Side-chain changes in a minibinder against CcmA

The target was the bacterial cell shape determination protein CcmA: MFGKKNESKPLGRIDSLIGAGTRIEGSVYFTGGLRIDGEIKGSILAADGASSSMLVLSEHARIEGAVSVAHLVTNGTVVGPVAVTQSLEMQSKAQIVGDVEYAVIEMHQGAVIEGRLLHSANKPVELKLATSA

The starting design was a 79-residue minibinder: GPSVEAFFDEKGYLAVSFDGEVVRMGISRRSLRLSRSAEEVRDAAEVLFENASRRLGRELSAAEARRLEREMLRLWRAV

Predicted structure:
């Protein structure tokens, strides 16, 4: 089997997990990598806006509030504004109801945005051009 | 020249045909209507163009990018 081992996405290590049976009312501040399978009613904010911050939402995850992170990979639901300073990947079950501010975005078939797409002036220095295919 | 058409599919989500090859994006009619300026629509067209090239597995031309942008603006003005 040839060579699908290299995704160009800047995925970091997961340092924290909020499991599917967990529901939080309040804001979550984190550094590094955070995976959420549960429900948050509140905002998720990467501390200090570090370029290495990474939020991963499973298909069971539901966030009701703002998300502000460097990297977001989601297969779950966000109801609220999303601001991603580096890269956004929306997988096939992902739903965002709110405005999305992005630098680089990949939307898989099935992903849904109900809100405006707002391009950030702070695009990453490395550009991913179609010519690399 | 290449044929590029933008439209809303039967579920109300944005779709684009590049010479008959259709790429579907989960951007609704309402999402496009919420754009406040032509610049926001052009940014959305860039996203669609980059994702379409990836999904089709081929490099799309600058001419196709401009036609997509025009098609997106036409849809936006109609919603």
């Amino acid at each position: 089997m040839f060579g699908k081992k290299n995704e160009s996405k800047p995925l970091g290590r997961i340092d924290s997990l909020i499991g599917a049976g967990t529901r939080i009312e309040g804001s979550v501040y984190f550094t590094g990598g955070l995976r959420i399978d549960g429900e948050i009613k509140g905002s998720i904010l990467a501390a200090d806006g570090a370029s290495s911050s990474m939020l991963v939402l499973s298909e069971h995850a539901r966030i009701e509030g703002a998300v502000s992170v460097a990297h977001l990979v989601t297969n779950g639901t966000v109801v609220g504004p999303v601001a991603v300073t580096q890269s956004l990947e929306m997988q096939s079950k992902a739903q965002i109801v709110g405005d999305v501010e992005y630098a680089v975005i990949e939307m898989h078939q099935g992903a849904v945005i109900e809100g405006r797409l707002l391009h950030s002036a702070n695009k990453p220095v490395e550009l991913k051009l179609a010519t690399s295919a | 020249g290449p044929s590029v058409e933008a439209f809303f599919d039967e579920k109300g989500y944005l779709a684009v045909s590049f010479d008959g090859e259709v790429v579907r994006m989960g951007i609704s009619r309402r999402s496009l209507r919420l754009s406040r300026s032509a610049e926001e629509v052009r940014d959305a067209a860039e996203v669609l163009f980059e994702n379409a090239s990836r999904r089709l597995g081929r490099e799309l031309s600058a001419a196709e990018a401009r036609r997509l942008e025009r098609e997106m603006l036409r849809l936006w003005r109609a919603v």

The site comprised the target's strands and loops from Tyr102 to His119, so residues numbered above 100 here belong to the target and the rest to the binder. The binder's third strand paired with the backbone of Ile113, while its first helix and neighbouring loops met Glu114, Gly115 and Arg116. Its second helix ran from Leu118 and His119 past Tyr102 and Ile105 to Gln109. All structures and outcomes were computed rather than measured, each effect coming from a comparison of predicted interfaces.

1. G26W and S31R replaced the strand glycine that paired with Ile113 and a first-helix serine that hydrogen-bonded to the backbone of Ile113 and Gly115. Predicted affinity fell far below that of the start. No reliable pose emerged, possibly because large side chains could not fit where the chains approached so closely.

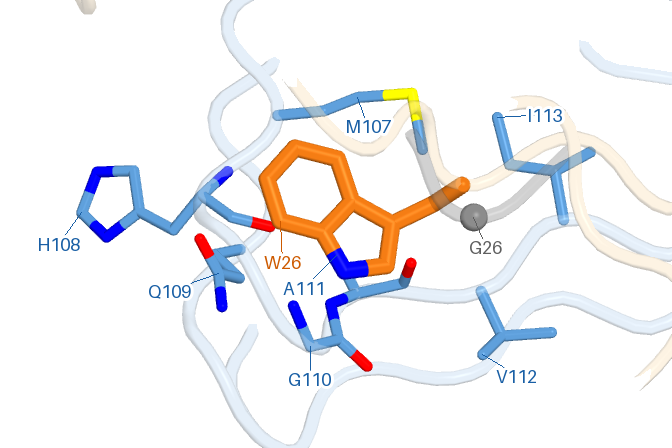
G26W laid onto the earlier pose beside target residues Met107 to Ile113, with the old residue gray, the new one orange and the target blue. The close-ups each come from a single predicted structure, whose polar contacts are dashed; a bond that most other predictions lack is treated as absent in the text.

2. S28Y and N51I changed a loop serine bonded to Glu114 and a second-helix asparagine bonded to the backbone of Ile105 and Met107. The variant scored far below the start and could not be placed with confidence. Tyrosine may have been too long to reproduce the serine's bond, though isoleucine, which suits helices only moderately, could also have contributed.

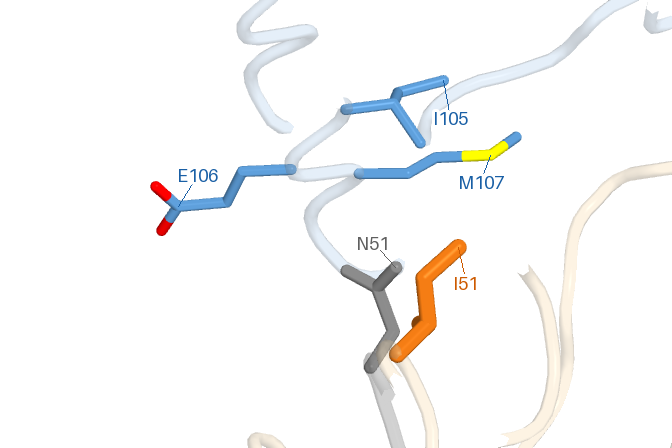
N51I beside target Ile105, Glu106 and Met107.

3. S28E and L34Y altered the same partner of Glu114 and a first-helix leucine resting against Arg116. Predicted affinity was much lower, and the binding geometry was uncertain. A glutamate next to Glu114 plausibly traded a hydrogen bond for charge repulsion, but the tyrosine's share was unknown.

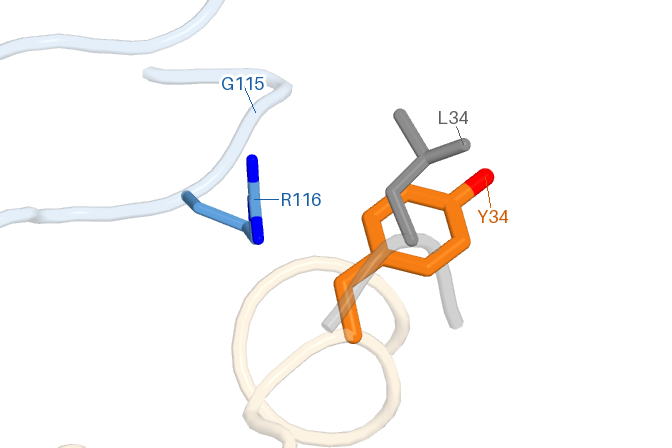
L34Y beside target Gly115 and Arg116.

4. Y13F removed the hydroxyl from a second-strand tyrosine lying on Val112, and L34V shortened the leucine against Arg116. The pair came out far behind in the prediction. Both new residues kept those partners, but Met25 lost its packing against Met107. A small shift in seating was possible, though the contacts hardly explained so large a drop.

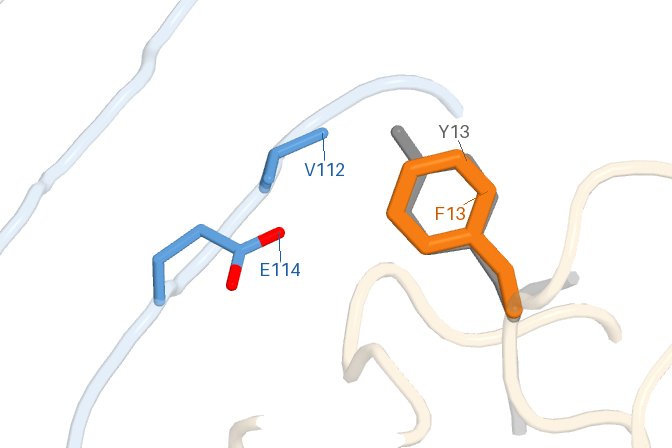
Y13F beside target Val112 and Glu114.

5. E40W and A44V both lay in the second helix, where Glu40 formed a salt bridge with Arg116 and touched Leu118, and Ala44 grazed Tyr102 and Leu117. Predicted affinity fell steeply, leaving no dependable pose. Replacing the charged partner of Arg116 with a bulky neutral ring was a likely cause.

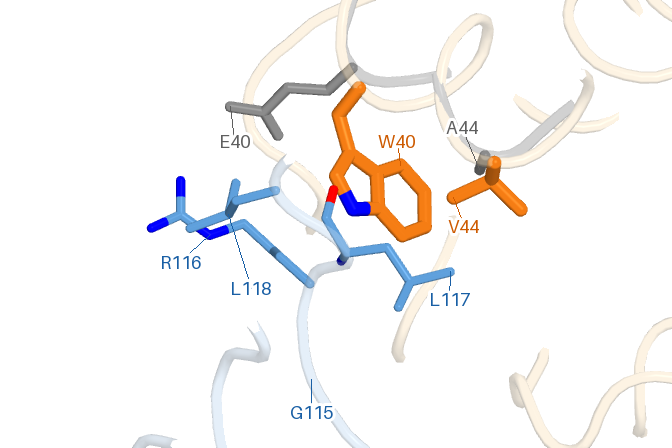
E40W and A44V laid onto the earlier pose, with target Gly115 to Leu118.

6. V16A trimmed a second-strand valine with no consistent target contact, while D43H replaced a second-helix aspartate that touched His119 and made a backbone hydrogen bond to Tyr102. The variant scored far above the start and became the running best. Ala16 likewise made no steady contact, and His43 kept only the His119 packing. Ser31 gained a hydrogen bond to Glu114 and Arg54 a salt bridge to Glu106, while Ile27 left Leu117, and Asn51 and Arg55 lost bonds to the backbone of Ile105 and Met107, respectively. Histidine may have suited the neighbouring ring better, or Ala16 may have let the fold settle differently.

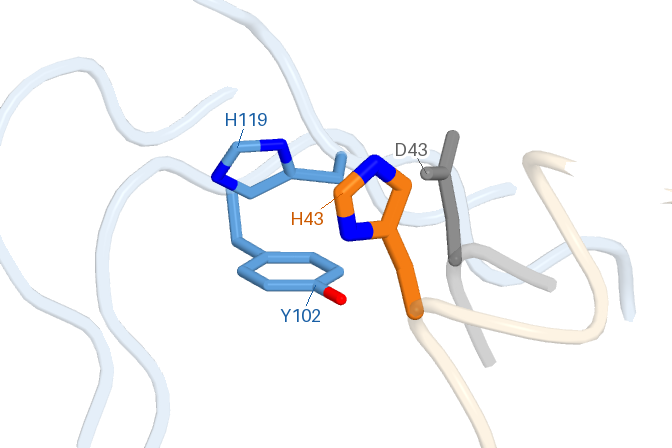
D43H beside target Tyr102 and His119.

7. M25R changed the third-strand methionine lying on Met107, and R36E reversed a loop charge that sat against the similarly positive Arg116. Predicted affinity was far lower than for the running best. Glu36 formed a salt bridge with Arg116, and Arg25 stayed on Met107 and bonded to its backbone. However, Ile27 moved from Ile113 to Leu117, Ser31 lost Glu114 and Leu34 lost Gly115. A charge beside the nonpolar Met107 may have outweighed the new bonds.

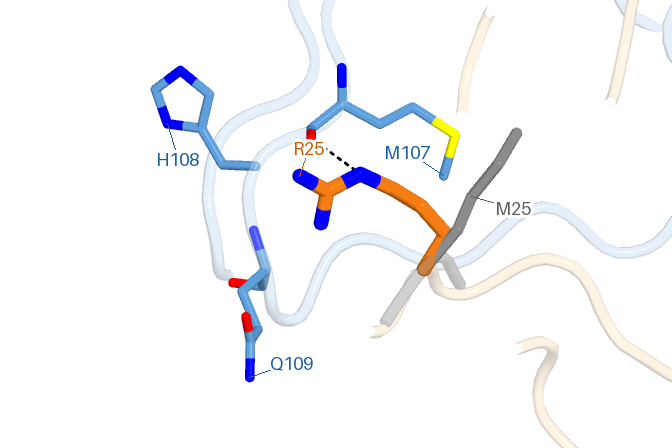
M25R near target Met107, His108 and Gln109, with the old binder laid onto the new pose.

8. Y13I and R55F replaced the ring on Val112 and a second-helix arginine that touched and hydrogen-bonded to Gln109. Together they were expected to reduce affinity greatly. Ile13 made no lasting contact, Phe55 kept only the packing, and Ile27, Ser31 and Leu34 each lost a contact. Isoleucine probably lacked the ring's reach, and phenylalanine offered no side-chain hydrogen bond donor.

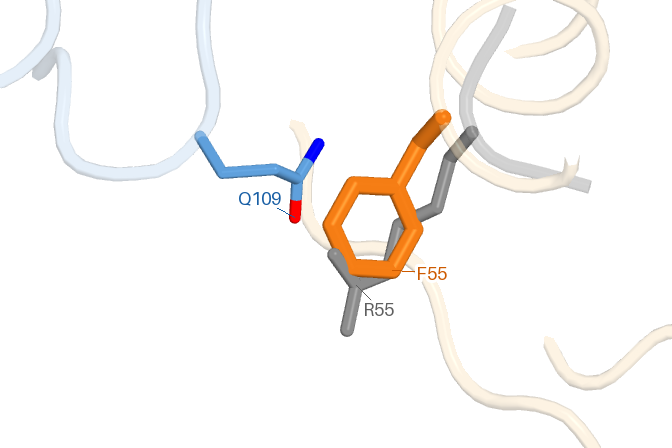
R55F beside target Gln109.

9. R36D and E40H changed the arginine crowding Arg116 and the glutamate that bridged to it beside Leu118. This variant finished far behind in the prediction, without a trustworthy pose. A short acid in the loop apparently could not substitute for the glutamate on the helix.

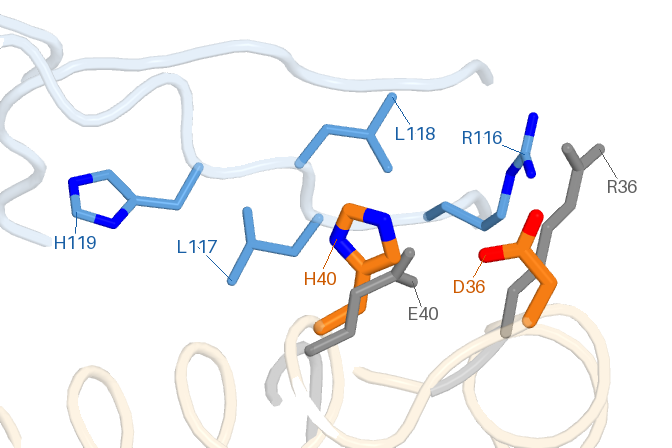
E40H and R36D beside target Arg116 to His119.

10. G26R put a long side chain on the strand residue paired with Ile113, and R55K exchanged the arginine bonded to Gln109 for lysine. Predicted affinity fell sharply, and no clear binding arrangement remained. As with tryptophan at position 26, obstruction of the backbone pairing seemed likely, although the lysine could also have mattered.

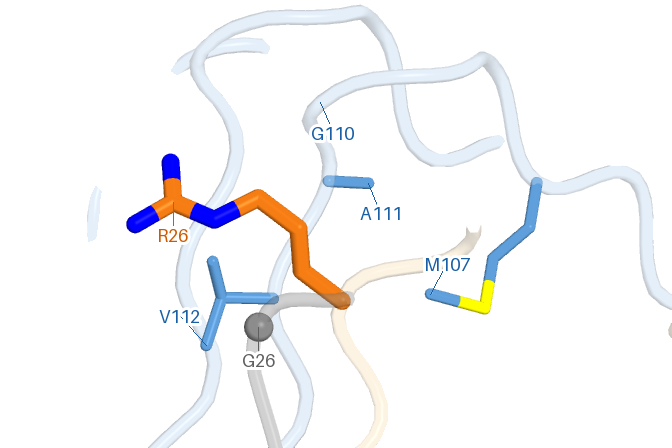
G26R beside target Met107, Gly110, Ala111 and Val112.

11. S31L and R54N replaced the serine bonded to Ile113, Glu114 and Gly115 and the second-helix arginine paired with Glu106. The result scored far below the running best, with its placement unresolved. Leucine has no hydroxyl and asparagine no charge, so two polar anchors were probably lost at once.

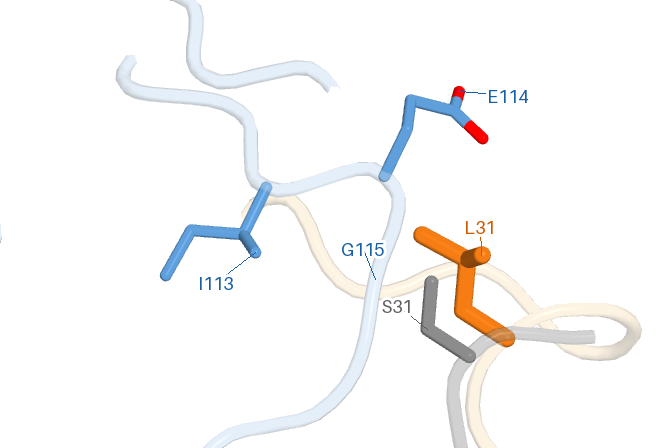
S31L beside target Ile113, Glu114 and Gly115.

12. R30L changed a first-helix arginine that formed a salt bridge with Glu114, and R55K again changed the partner of Gln109. Predicted affinity was much lower, with no reliable pose to inspect. Losing the charge pair was a plausible reason, but it could not be separated from the effect of Lys55.

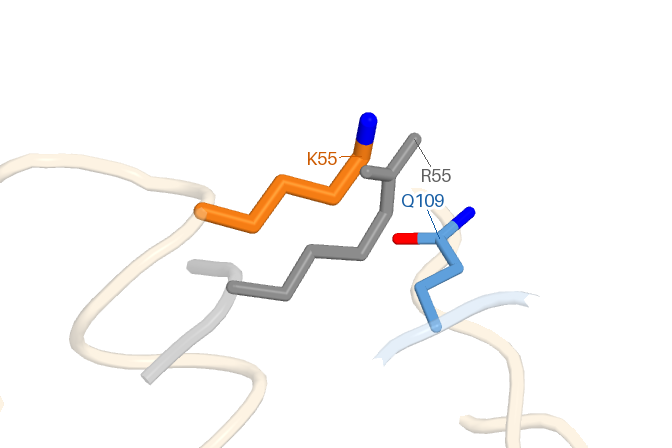
R55K beside target Gln109.

13. I27T and R55Q altered a loop isoleucine resting on Ile113 and the arginine bonded to Gln109. The prediction put them far behind the running best. Thr27 only brushed Ile113 and Leu117, and Gln55 scarcely reached Met107 and Gln109, suggesting that the smaller side chains left both patches underfilled.

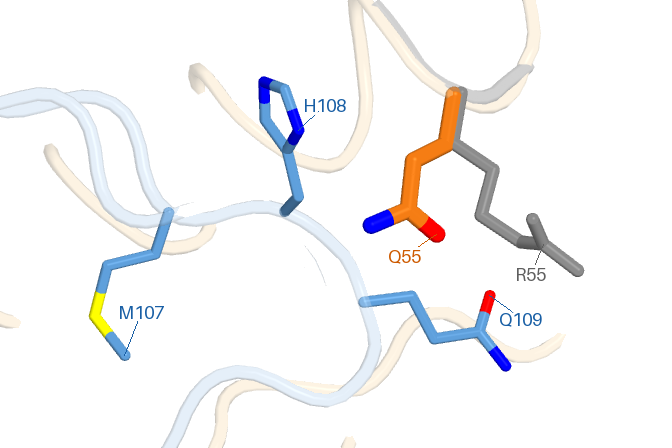
R55Q near target Met107, His108 and Gln109, with the old binder laid onto the new pose.

14. R36E reversed the positive charge next to Arg116, and A44L enlarged the alanine that just reached Leu117. Predicted affinity rose, and both mutations were carried forward. Glu36 formed a salt bridge with Arg116, Leu44 packed against Leu117, and Ile27 gained Met107 and Leu117. Charge complementarity and fuller hydrophobic packing probably helped, which also pointed to M25R as the likelier liability in variant 7.

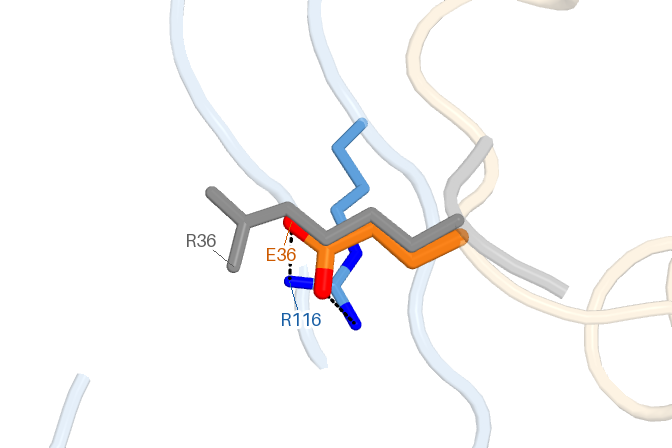
R36E beside target Arg116.

15. L34R and N51L replaced the leucine against Gly115 and Arg116 and the asparagine bonded to the Met107 backbone. The variant came out ahead in the prediction and became the running best. Arg34 lay along Arg116, and Leu51 against His108 and Gln109. Arg24 gained packing and a backbone hydrogen bond with Gln109, and Arg54 took over bonding to the Met107 backbone. Ile27 gave up its recent gains, and Ser31 its bond to Ile113. The closer fit around Gln109 may have outweighed these losses, with Glu36 and Glu40 perhaps offsetting the added positive charge.

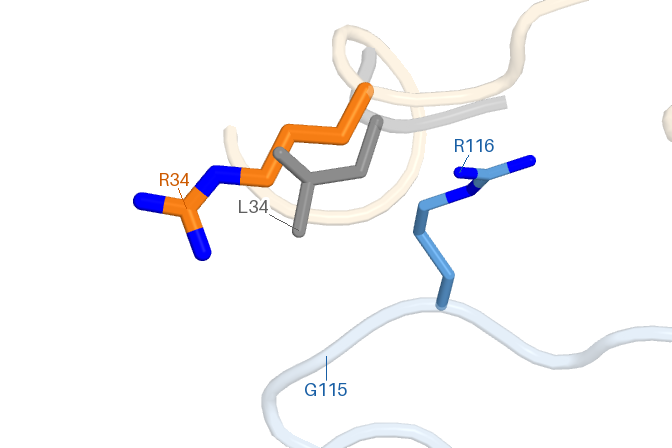
L34R beside target Gly115 and Arg116.

16. E40R and L51P changed the glutamate contacting Arg116 and Leu118 and the leucine on His108 and Gln109. Predicted affinity fell a long way, and the complex could not be modelled confidently. Either mutation could have been responsible, since arginine would repel Arg116 and proline tends to break a helix.

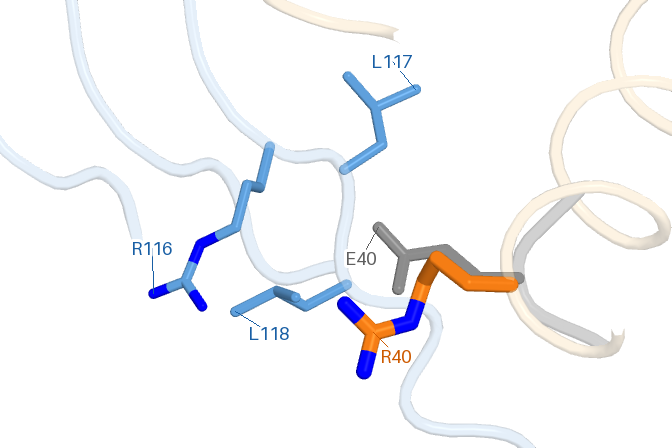
E40R beside target Arg116, Leu117 and Leu118.

17. S28D and R54L replaced the serine bonded to Glu114 and the arginine holding Glu106 and the Met107 backbone. They scored far below the running best and gave no convincing pose. An acid at position 28 may again have repelled Glu114, while leucine could supply neither of the arginine's polar interactions.

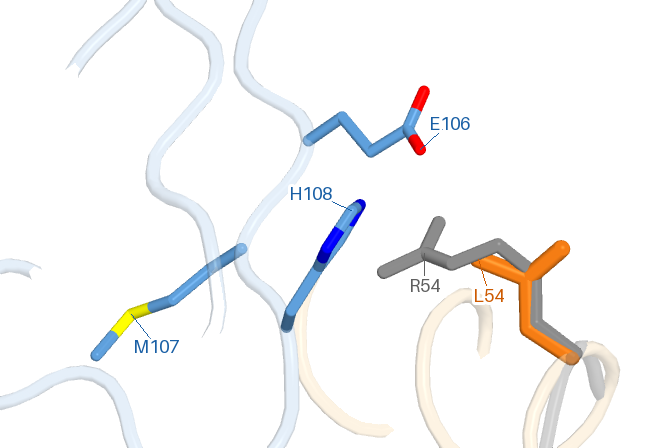
R54L laid onto the earlier pose, with target Glu106, Met107 and His108.

18. H43F and V47E changed second-helix residues lying on His119 and Ile105, respectively. Predicted affinity was far lower. Phe43 retained His119, and Glu47 touched Ile105 and Tyr102 and hydrogen-bonded to the latter, while Arg24 lost its packing on Gln109. Partly burying a carboxylate against Ile105 may have cost more than the bond returned, although Phe43 could have shared the blame.

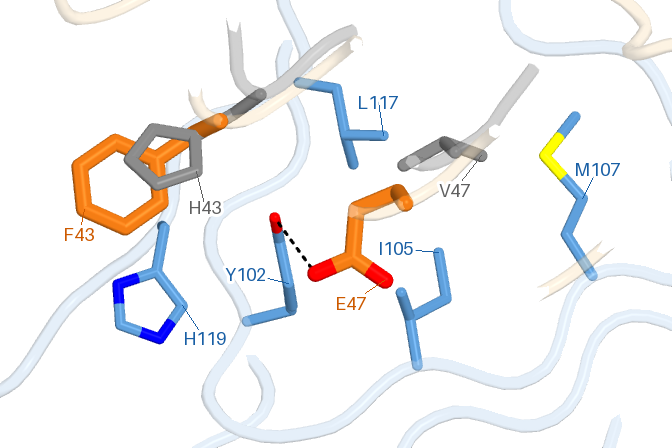
V47E and H43F among target Tyr102, Ile105, Met107, Leu117 and His119.

The best design overall was variant 15, which carried V16A, L34R, R36E, D43H, A44L and N51L, had a confidently modelled interface and stood far above the start in predicted affinity: GPSVEAFFDEKGYLAASFDGEVVRMGISRRSLRRSESAEEVRHLAEVLFELASRRLGRELSAAEARRLEREMLRLWRAV

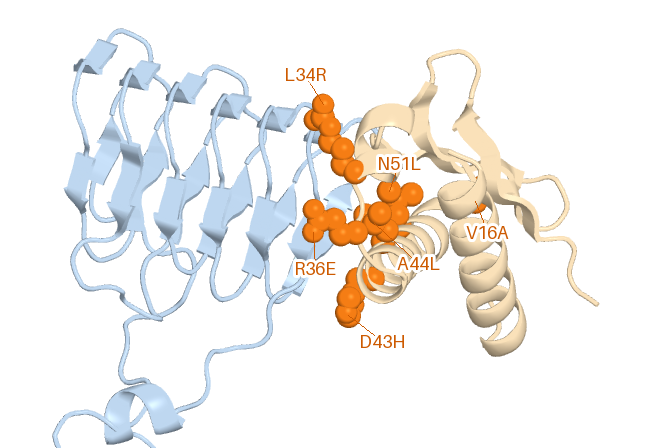
The final complex, with the target pale blue, the binder pale orange and side chains that differ from the start as orange spheres.

The predictions favored a binder that paired its strand with Ala111 and Ile113 through Gly26, flanked by hydrophobic packing from Tyr13 on Val112, Met25 on Met107 and Ile27 on Ile113. Target Glu114 was best served by small hydroxyl side chains at 28 and 31 and an arginine at 30, and Arg116 by glutamates at 36 and 40. Along the second helix, the preferred set was His43 against His119, nonpolar residues at 44, 47 and 51, Arg54 opposite Glu106 and Arg55 reaching Gln109.

The predictions disfavored bulk at 26 and 31, acids at 28, charges at 25 and 47, proline within the second helix and loss of the salt bridges from 30, 40 and 54. Because every variant changed two residues, each preference for a single position remained an inference.